# A nanobody interface on a fibronectin type-III protein

The surface covered by this binder is made of beta strands and neighboring loops, with a mixture of nonpolar, polar and charged side chains. It belongs to a fibronectin type-III domain-containing protein from Ovalentaria. The binder is a 122-residue nanobody, whose framework carries three variable loops, CDR1, CDR2 and CDR3.

Target sequence: SQNESSITLQWNKINNNISFVLQYDGTETNISSPAGDGPVIHTVTSLTAGTKYTFTLFSVLDNVRSSGVSIAAVTKPQNAEGFRSSIQDESSITLQWNKINNSTSFVLQFNGSETFISSPDGDGPVTHTVSSLTAGTRYTFTLFSVFESIRSSGVQLTAVT

Starting nanobody sequence: QVQLQESGGGLVQAGGSLRLSCAVSGSLSSLYSLDWYRQAPGKQRELVASLTKDGRTAYADSVKGRFTITRDNAKNTVYLQMNSLKPEDTAVYYCHAAFEYLGPVDFYFIYWGQGTQVTVSS

Here is the predicted structure of the unmutated complex.
């Protein structure tokens, strides 16, 4: 299943005659100036995980837009699916998981060490073998998806050599 | 408002060293990571090194053991020490920062520097 995110944006109200347009992902949303003296607050919902968005905010007076102010943001990527061990022996463990897309890489964490793993070409599962392990030992691995340097929450797997 | 300014690029012979600097203006209180990317002509921009707010580092395989990312909190500056440079390291290097949104959602604000050219001659 796909995780969805939301963001609450906040900016200073100018006056009651100024409204706003928020543009992102090919859509526009009209935002009226609120009553009262507080900041303008707007929540954007249903954002897709592991996605880059550019939000552009325009001030509008009498149907005339400002030049706009933009900010780039990234949603947290989802964890990889299918994280599993496939081959084990006395000194190594081979791990597999499903590729997400060409823009999403991975970090594999165990024993306080981290290894960066690029998204592979092709459609097959991602495979990584950890070597030089102690026989008969339980190891816990944590796999993060990485998009634009942002990590997913992580998924764990325990395996024994 | 966060701004990133790179410096330290230039021309260097293969086997040489350079240190890139990225000055960060603004508050770092919600910082998630400071990172270096590079883009060679005709290629996609790629992550080179990453430094999380808790001090964890990650490096692309092509630079591991040769490049080191560090941070000077007193100067709000992140550095990339590049040793044993190769012609294939020639690229524009970009500073990149991610900041956590100050709410309960999984959202991050992204900032880029203007880039600094590194050219490694054979």
């Amino acid at each position: 299943s796909q995780n969805e995110s939301s963001i609450t944006l906040q900016w200073n109200k100018i006056n009651n005659n100024i409204s706003f347009v928020l543009q992102y992902d090919g859509t526009e949303t009209n935002i009226s100036s609120p009553a009262g003296d507080g900041p303008v607050i707007h929540t954007v919902t249903s954002l897709t995980a592991g996605t880059k968005y550019t939000f552009t905010l325009f001030s509008v007076l009498d149907n005339v837009r400002s030049s706009g102010v933009s900010i780039a943001a990234v949603t947290k990527p989802q964890n990889a699916e299918g994280f599993r061990s496939s081959i084990q022996d006395e000194s190594s463990i081979t791990l597999q998981w499903n590729k997400i897309n060409n823009s999403t890489s991975f970090v594999l964490q165990f024993n306080g060490s981290e290894t960066f793993i690029s998204s592979p070409d092709g459609d097959g599962p991602v495979t990584h073998t950890v070597s030089s392990l102690t026989a008969g030992t339980r190891y816990t691995f944590t796999l993060f998806s990485v998009f634009e340097s942002i990590r997913s929450s992580g998924v764990q797997l325990t395996a024994v050599t | 408002q966060v701004q990133l300014q790179e410096s330290g690029g230039g021309l260097v012979q293969a086997g040489g060293s350079l240190r890139l600097s990225c000055a960060v203006s603004g508050s770092l209180s919600s910082l998630y990571s400071l990172d270096w990317y590079r883009q060679a002509p005709g290629k996609q921009r790629e992550l080179v090194a990453s430094l999380t707010k808790d001090g964890r580092t990650a490096y692309a395989d092509s630079v591991k053991g040769r490049f080191t990312i560090t941070r000077d909190n007193a100067k709000n500056t992140v550095y990339l020490q590049m040793n044993s440079l190769k012609p294939e390291d020639t690229a524009v290097y970009y500073c990149h920062a991610a900041f956590e949104y100050l709410g309960p959602v999984d959202f991050y604000f992204i900032y880029w520097g203007q880039g600094t050219q590194v050219t490694v001659s054979s």

All structures are computer models, and the effects on binding are predicted from them rather than measured. Residues are numbered sequentially along each chain, without an antibody numbering scheme. Every replacement is in the binder, and each variant is built from and compared with the reference, the best design so far. The first reference is the starting sequence, which cannot be placed on the target with confidence.

## CDR3 and the target strands

Once I110T is introduced in CDR3, the predicted interaction strengthens. Thr110 forms a main-chain hydrogen bond with target Ala72, rests against target Val74 and Glu148, and hydrogen bonds to that glutamate. Threonine keeps the branched shape of isoleucine while adding a hydroxyl, which plausibly suits this partly polar site, although there are no reliable earlier contacts to compare. This variant becomes the reference.

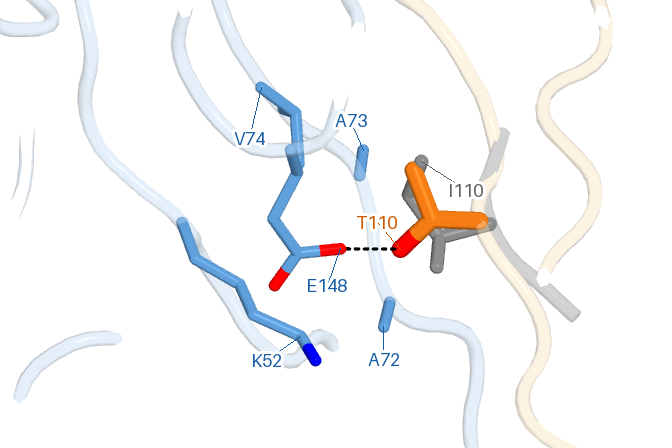
I110T is shown with the old side chain in gray, the new one in orange, and target residues, including Ala72, Val74 and Glu148, in blue. The close-ups each come from a single predicted structure, whose polar contacts are dashed; only those that persist from model to model count as bonds in the text.

Carrying F107I, also in CDR3, the nanobody is predicted to bind better than the reference. Phe107 lies against target Ile7 and Ala73, whereas Ile107 lies along target Ser5, Ser6 and Ile7. Binder Tyr101 and Phe109 now reach target Ile7, and binder Asp106 pairs its backbone with target Lys76, although binder Ser50 and Ala58 leave target Phe116. The smaller side chain may let the loop settle closer. F107I is kept.

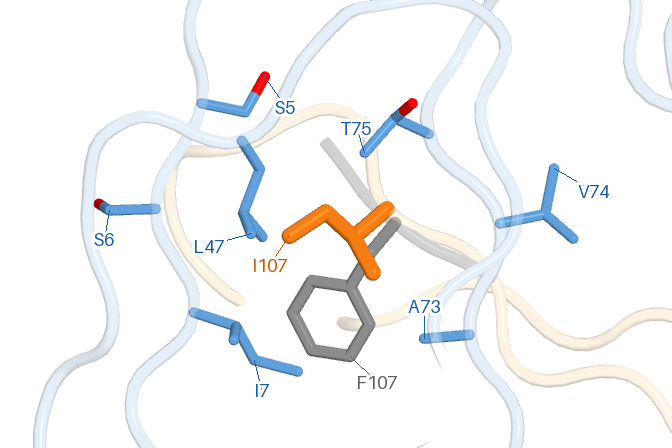
F107I is shown with target residues including Ser5, Ser6, Ile7 and Ala73.

## The CDR2 and CDR3 contact patches

For R56K in CDR2 together with Y101K in CDR3, the computed verdict is unfavorable. Arg56 forms a salt bridge with target Glu114, despite the nearby positive charge of target Arg151; Lys56 makes no lasting contact. Lys101 keeps the tyrosine's hydrogen bond to the backbone of target Thr8 but loses its contact with target Ile7. Binder Ala58 regains target Phe116. Either replacement, or both, could be responsible, and neither is kept.

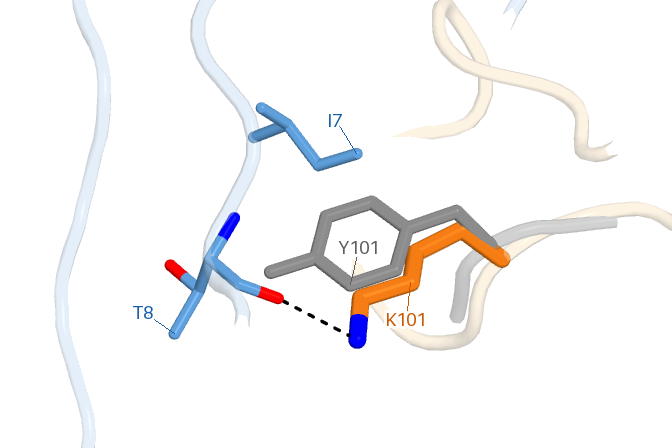
Y101K is shown beside target Ile7 and Thr8.

The A58L variant, altered in CDR2, outperforms the reference in predicted binding. Ala58 only grazes target Glu114 and Arg151, while Leu58 sits against target Glu114 and Phe116. The longer nonpolar side chain probably fills space beside the aromatic ring that a methyl group leaves open. Trp112 of the binder framework also gains a hydrogen bond to target Glu148. A58L joins the reference.

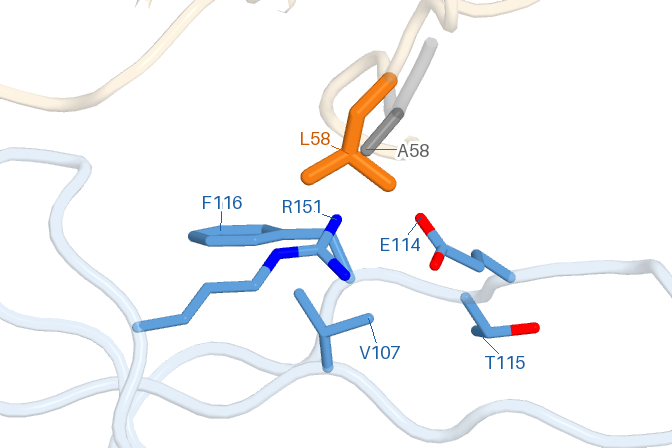
A58L is shown with target residues including Glu114, Phe116 and Arg151.

With Y101S introduced in CDR3, the modelled interaction stays about as strong. Serine gives up both the tyrosine's contact with target Ile7 and its hydrogen bond to the backbone of target Thr8, and binder Ile107 loses target Ser5. These contacts appear dispensable. That casts suspicion on R56K in the earlier pair, though a lysine at 101 could carry its own penalty. The reference keeps Tyr101.

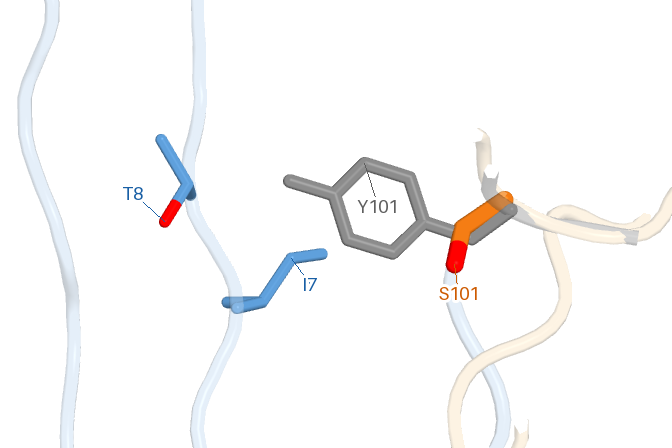
Y101S is shown beside target Ile7 and Thr8.

Carrying I107V, the binder is expected to bind much like the reference. Valine, one carbon shorter, still meets target Ile7 but no longer target Ser5 or Ser6. Binder Leu58 also loses target Glu114, and binder Trp112 its bond to target Glu148. A compact, branched side chain against target Ile7 seems sufficient here. Ile107 stays.

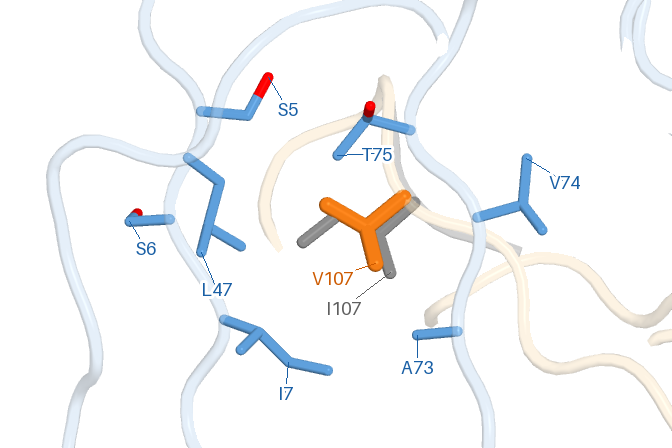
I107V is shown with target residues including Ser5, Ser6 and Ile7.

For F109N in CDR3, the predicted effect on binding is neutral. Phe109 covers a nonpolar patch formed by target Ile7, Ile71 and Ala73; asparagine instead hydrogen bonds to the backbone of target Ala72. Binder Thr110 loses its own main-chain bond to that alanine, and binder Ile107 loses target Ser5. The new bond may compensate in part, but the contacts do not fully explain why so much can be spared. Phe109 is retained.

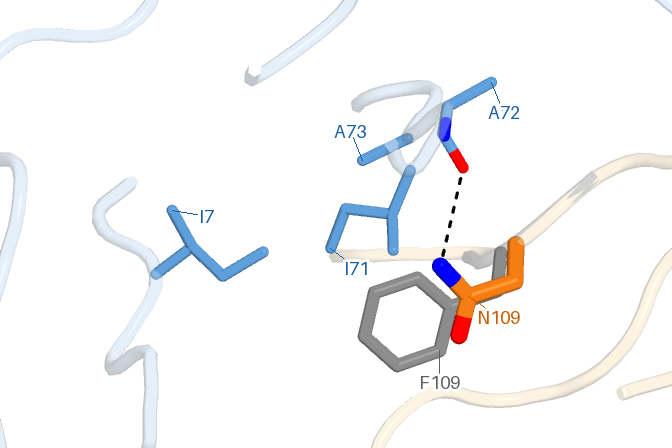
F109N is shown with target Ile7, Ile71, Ala72 and Ala73.

## Around the target's Glu148 to Arg151 loop and nearby strands

The D35H variant, altered in CDR1, falls far below the reference in predicted binding. Asp35 hydrogen bonds to target Ser149, whereas histidine merely presses against it. Next door, target Glu148 loses its contacts with binder His96 and Thr110 and its hydrogen bond with binder Trp112. The bulkier ring probably both removes a well-placed acceptor and disturbs the fit of this target loop. Asp35 stays.

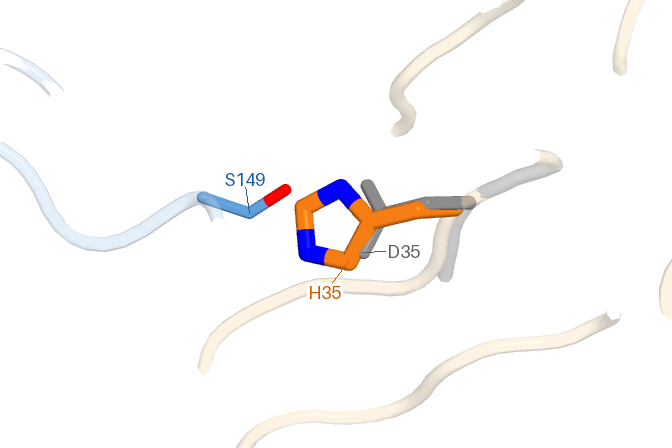
D35H is shown beside target Ser149.

Once Y101G is introduced in CDR3, the predicted interaction persists at about the same strength. Contacts from this position to target Ile7 and Thr8 vanish with the side chain. Binder Phe109 gains target Leu9, and binder Ile107 loses target Ser5. As with serine, the result suggests that the tyrosine contributes little overall. The reference is unchanged.

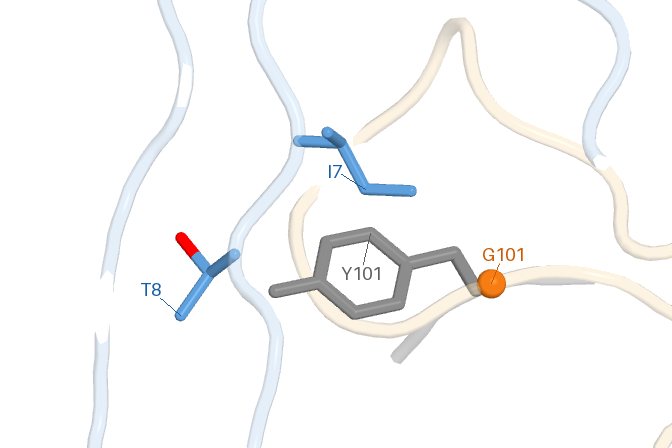
Y101G is shown beside target Ile7 and Thr8.

Carrying Y32F in CDR1, the nanobody is predicted to bind far worse than the reference. Both rings lie against target Ile150, but only tyrosine has the hydroxyl to hydrogen bond with the backbone of target Arg151. Binder Thr110 and Trp112 also lose contacts with target Glu148, and binder Leu58 shifts from target Glu114 to target Val107. Since only one oxygen atom is removed, its bond likely helps position the binder on this loop. Tyr32 stays.

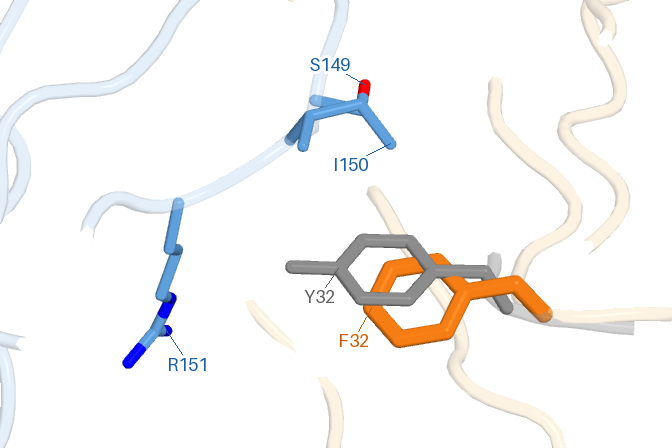
Y32F is shown with target Ser149, Ile150 and Arg151.

For Y108F in CDR3, the computed verdict is neutral. Phenylalanine preserves the main-chain hydrogen bond with target Val74 and the contact with target Ile150, losing only target Lys76. Unlike that of binder Tyr32, this hydroxyl has no evident bonding partner on the target, which may be why the same chemical change is tolerated. The reference keeps Tyr108.

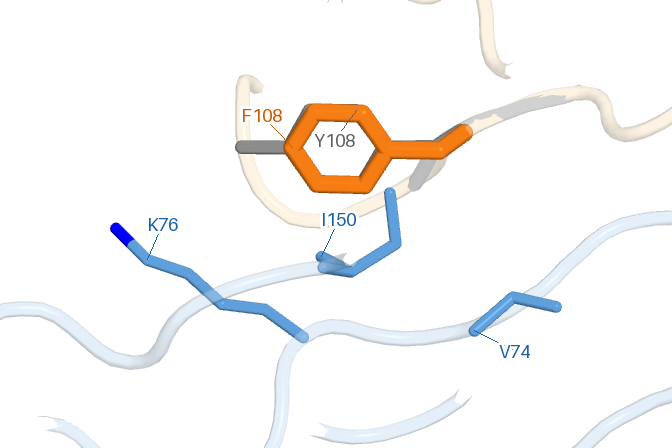
Y108F is shown with target Val74, Lys76 and Ile150.

The Y108M variant underperforms the reference by a wide margin in modelled binding. Like phenylalanine, methionine keeps target Val74 and Ile150 and loses target Lys76. The difference lies elsewhere: binder Tyr32 loses both target Ile150 and its bond to target Arg151, and binder Tyr101 leaves target Ile7. A rigid ring at 108 may support the arrangement around Tyr32 in a way that a flexible chain cannot. The replacement is discarded.

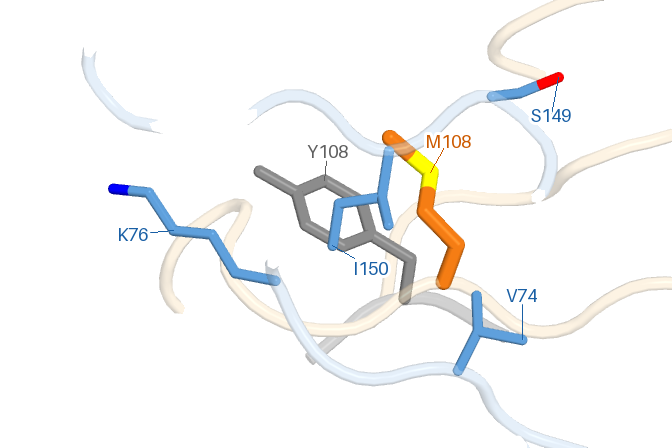
Y108M is shown with target Val74, Lys76, Ser149 and Ile150.

Once T110S is introduced in CDR3, the predicted interaction weakens. Serine retains the main-chain bond with target Ala72 and hydrogen bonds to target Glu148, but lacks threonine's close fit against target Val74 and Glu148. Binder His96 and Trp112 also lose contacts with that glutamate, and binder Leu58 with target Glu114. Threonine thus appears to offer a useful combination, a methyl group that serine lacks and a polarity that isoleucine lacks. Thr110 stays.

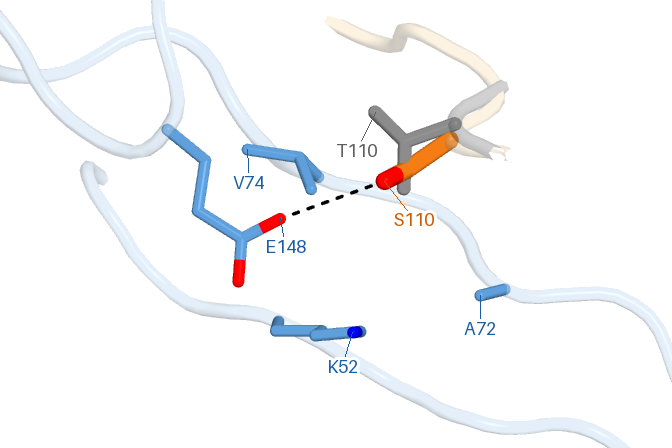
T110S is shown with target Lys52, Ala72, Val74 and Glu148.

## CDR2 beside target Glu114 and Phe116

Carrying L58F, the binder is expected to bind worse than the reference. Phenylalanine keeps target Phe116 and exchanges target Glu114 for target Val107. Meanwhile Leu47 of the binder framework loses target Phe116, and binder Trp112 its bond to target Glu148. Leucine improves on alanine in the predictions, but a broad ring may be too much to fit without displacing a neighbor. Leu58 is retained.

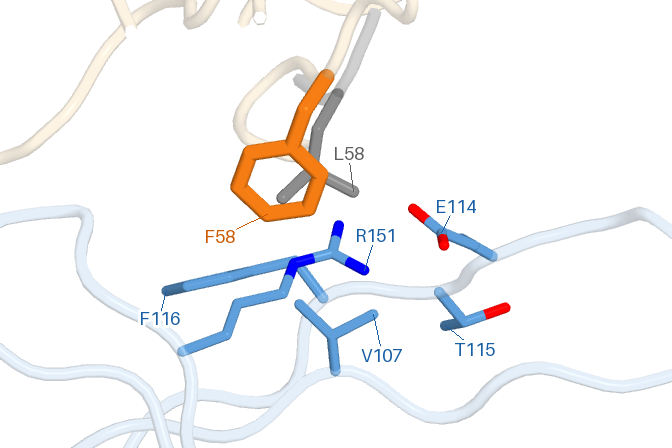
L58F is shown with target residues including Val107, Glu114 and Phe116.

For L58E combined with Y59L, the predicted verdict is strongly unfavorable. Glu58 forms a salt bridge with target Arg151 but abandons leucine's contacts with target Glu114 and Phe116. Position 59 only brushes target Phe116 with either side chain. Binder Arg56 loses its salt bridge to target Glu114, and binder His96 and Thr110 lose contact with target Glu148. A new charge pair may be poor compensation for these losses, though the two replacements cannot be judged separately. Neither is kept.

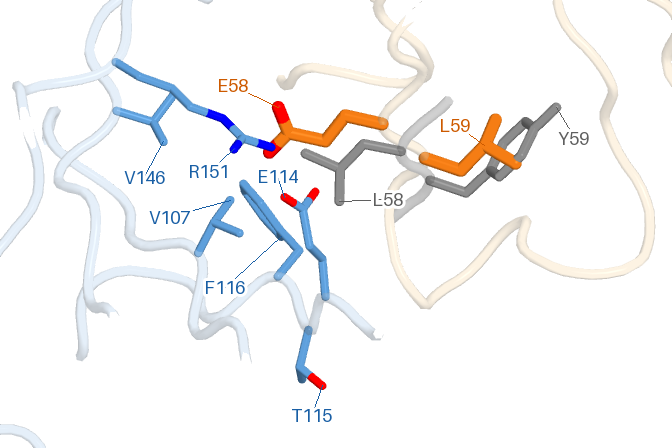
L58E and Y59L are shown with target residues including Glu114, Phe116 and Arg151.

## The middle of CDR3 and the edge of CDR1

The P104S variant, altered in CDR3, surpasses the reference in predicted binding. Pro104 has no consistent partner on the target, and Ser104 only skims target Ser6. Binder Asp106 no longer rests against target Lys76, nor binder Ile107 against target Ser5. The contacts do not explain the gain; release from proline's backbone constraint is one possibility. P104S is carried forward.

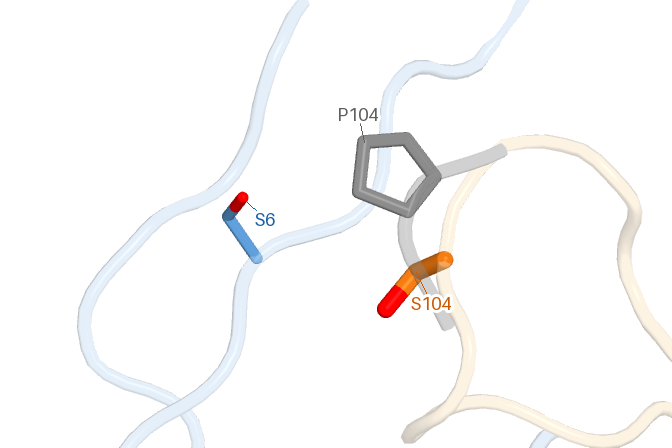
P104S is shown beside target Ser6.

With F99Y introduced in CDR3, the modelled interaction is essentially unaltered in strength. Neither ring engages the target consistently, so the added hydroxyl presumably has little to offer. Binder Leu58 picks up target Val107 and binder Ile107 regains target Ser5, without evident benefit. Phe99 stays.

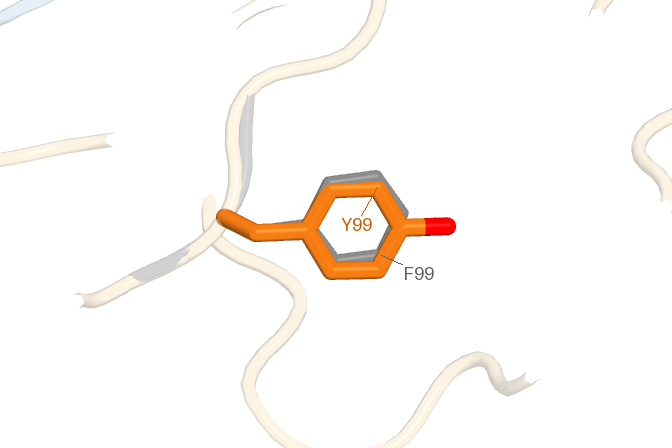
F99Y is shown, with no target residue near enough to be drawn.

Carrying S30N in CDR1 and V105P in CDR3, the nanobody is predicted to bind better than the reference. Position 30 makes no lasting contact before or after. Val105 lightly touches target Lys76, and Pro105 is similarly marginal at target Ser6. Binder Ser104, however, now meets target Ile7 and hydrogen bonds to the backbone of target Thr8, while binder Asp106 settles back against target Lys76. Proline may hold the loop in a suitable shape, but its effect is not separated from that of S30N. Both are kept.

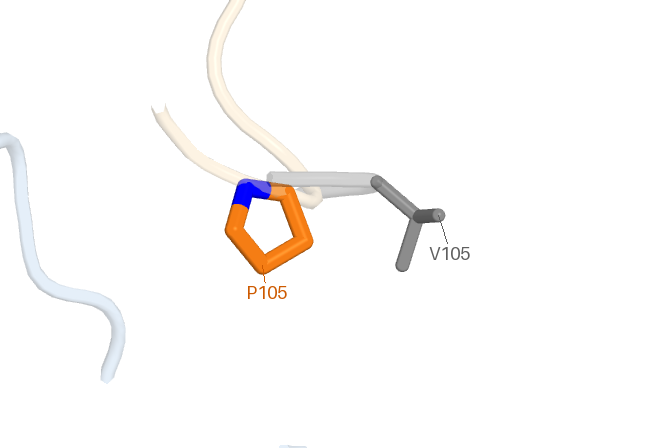
V105P is shown, with no target residue near enough to be drawn.

## The whole interface

The best design overall carries S30N, A58L, P104S, V105P, F107I and I110T. Its predicted binding is far better than that of the starting nanobody, and its interface is modelled with confidence.

Final nanobody sequence: QVQLQESGGGLVQAGGSLRLSCAVSGSLSNLYSLDWYRQAPGKQRELVASLTKDGRTLYADSVKGRFTITRDNAKNTVYLQMNSLKPEDTAVYYCHAAFEYLGSPDIYFTYWGQGTQVTVSS

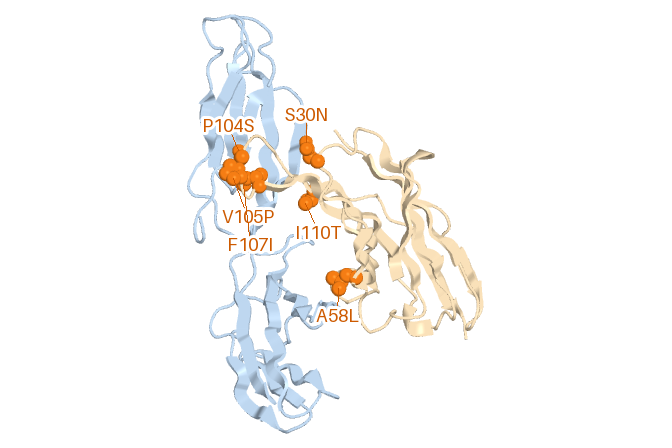
The final complex is shown with the target in pale blue, the binder in pale orange, and side chains that differ from the start as orange spheres.

The predictions favor a binder that meets the target loop from Glu148 to Arg151 with precisely placed polar groups. Binder Tyr32 supplies a hydroxyl and Asp35 a small acceptor, while an aromatic ring at 108, tyrosine or phenylalanine, covers target Ile150. Binder Tyr37, His96 and Trp112 also hydrogen bond to this loop, though no variant tests them.

Along the target stretch from Ala72 to Lys76, the favored design pairs its backbone through binder positions 106, 108 and 110. Threonine is preferred at 110, and isoleucine or valine at 107. Serine at 104 is favored over proline, as is the combination of Pro105 and Asn30 over the original pair. In CDR2, the predictions favor a medium-sized nonpolar leucine at 58 against target Phe116, and probably arginine at 56 opposite target Glu114. Binder positions 99, 101 and 109 tolerate the single replacements tried, so a visible contact is not necessarily an important one.

The predictions weigh most heavily against removing the hydroxyl at binder position 32, placing histidine at 35, exchanging the ring at 108 for methionine, and combining L58E with Y59L. They also disfavor phenylalanine at 58, serine at 110, and the pair of lysines at 56 and 101.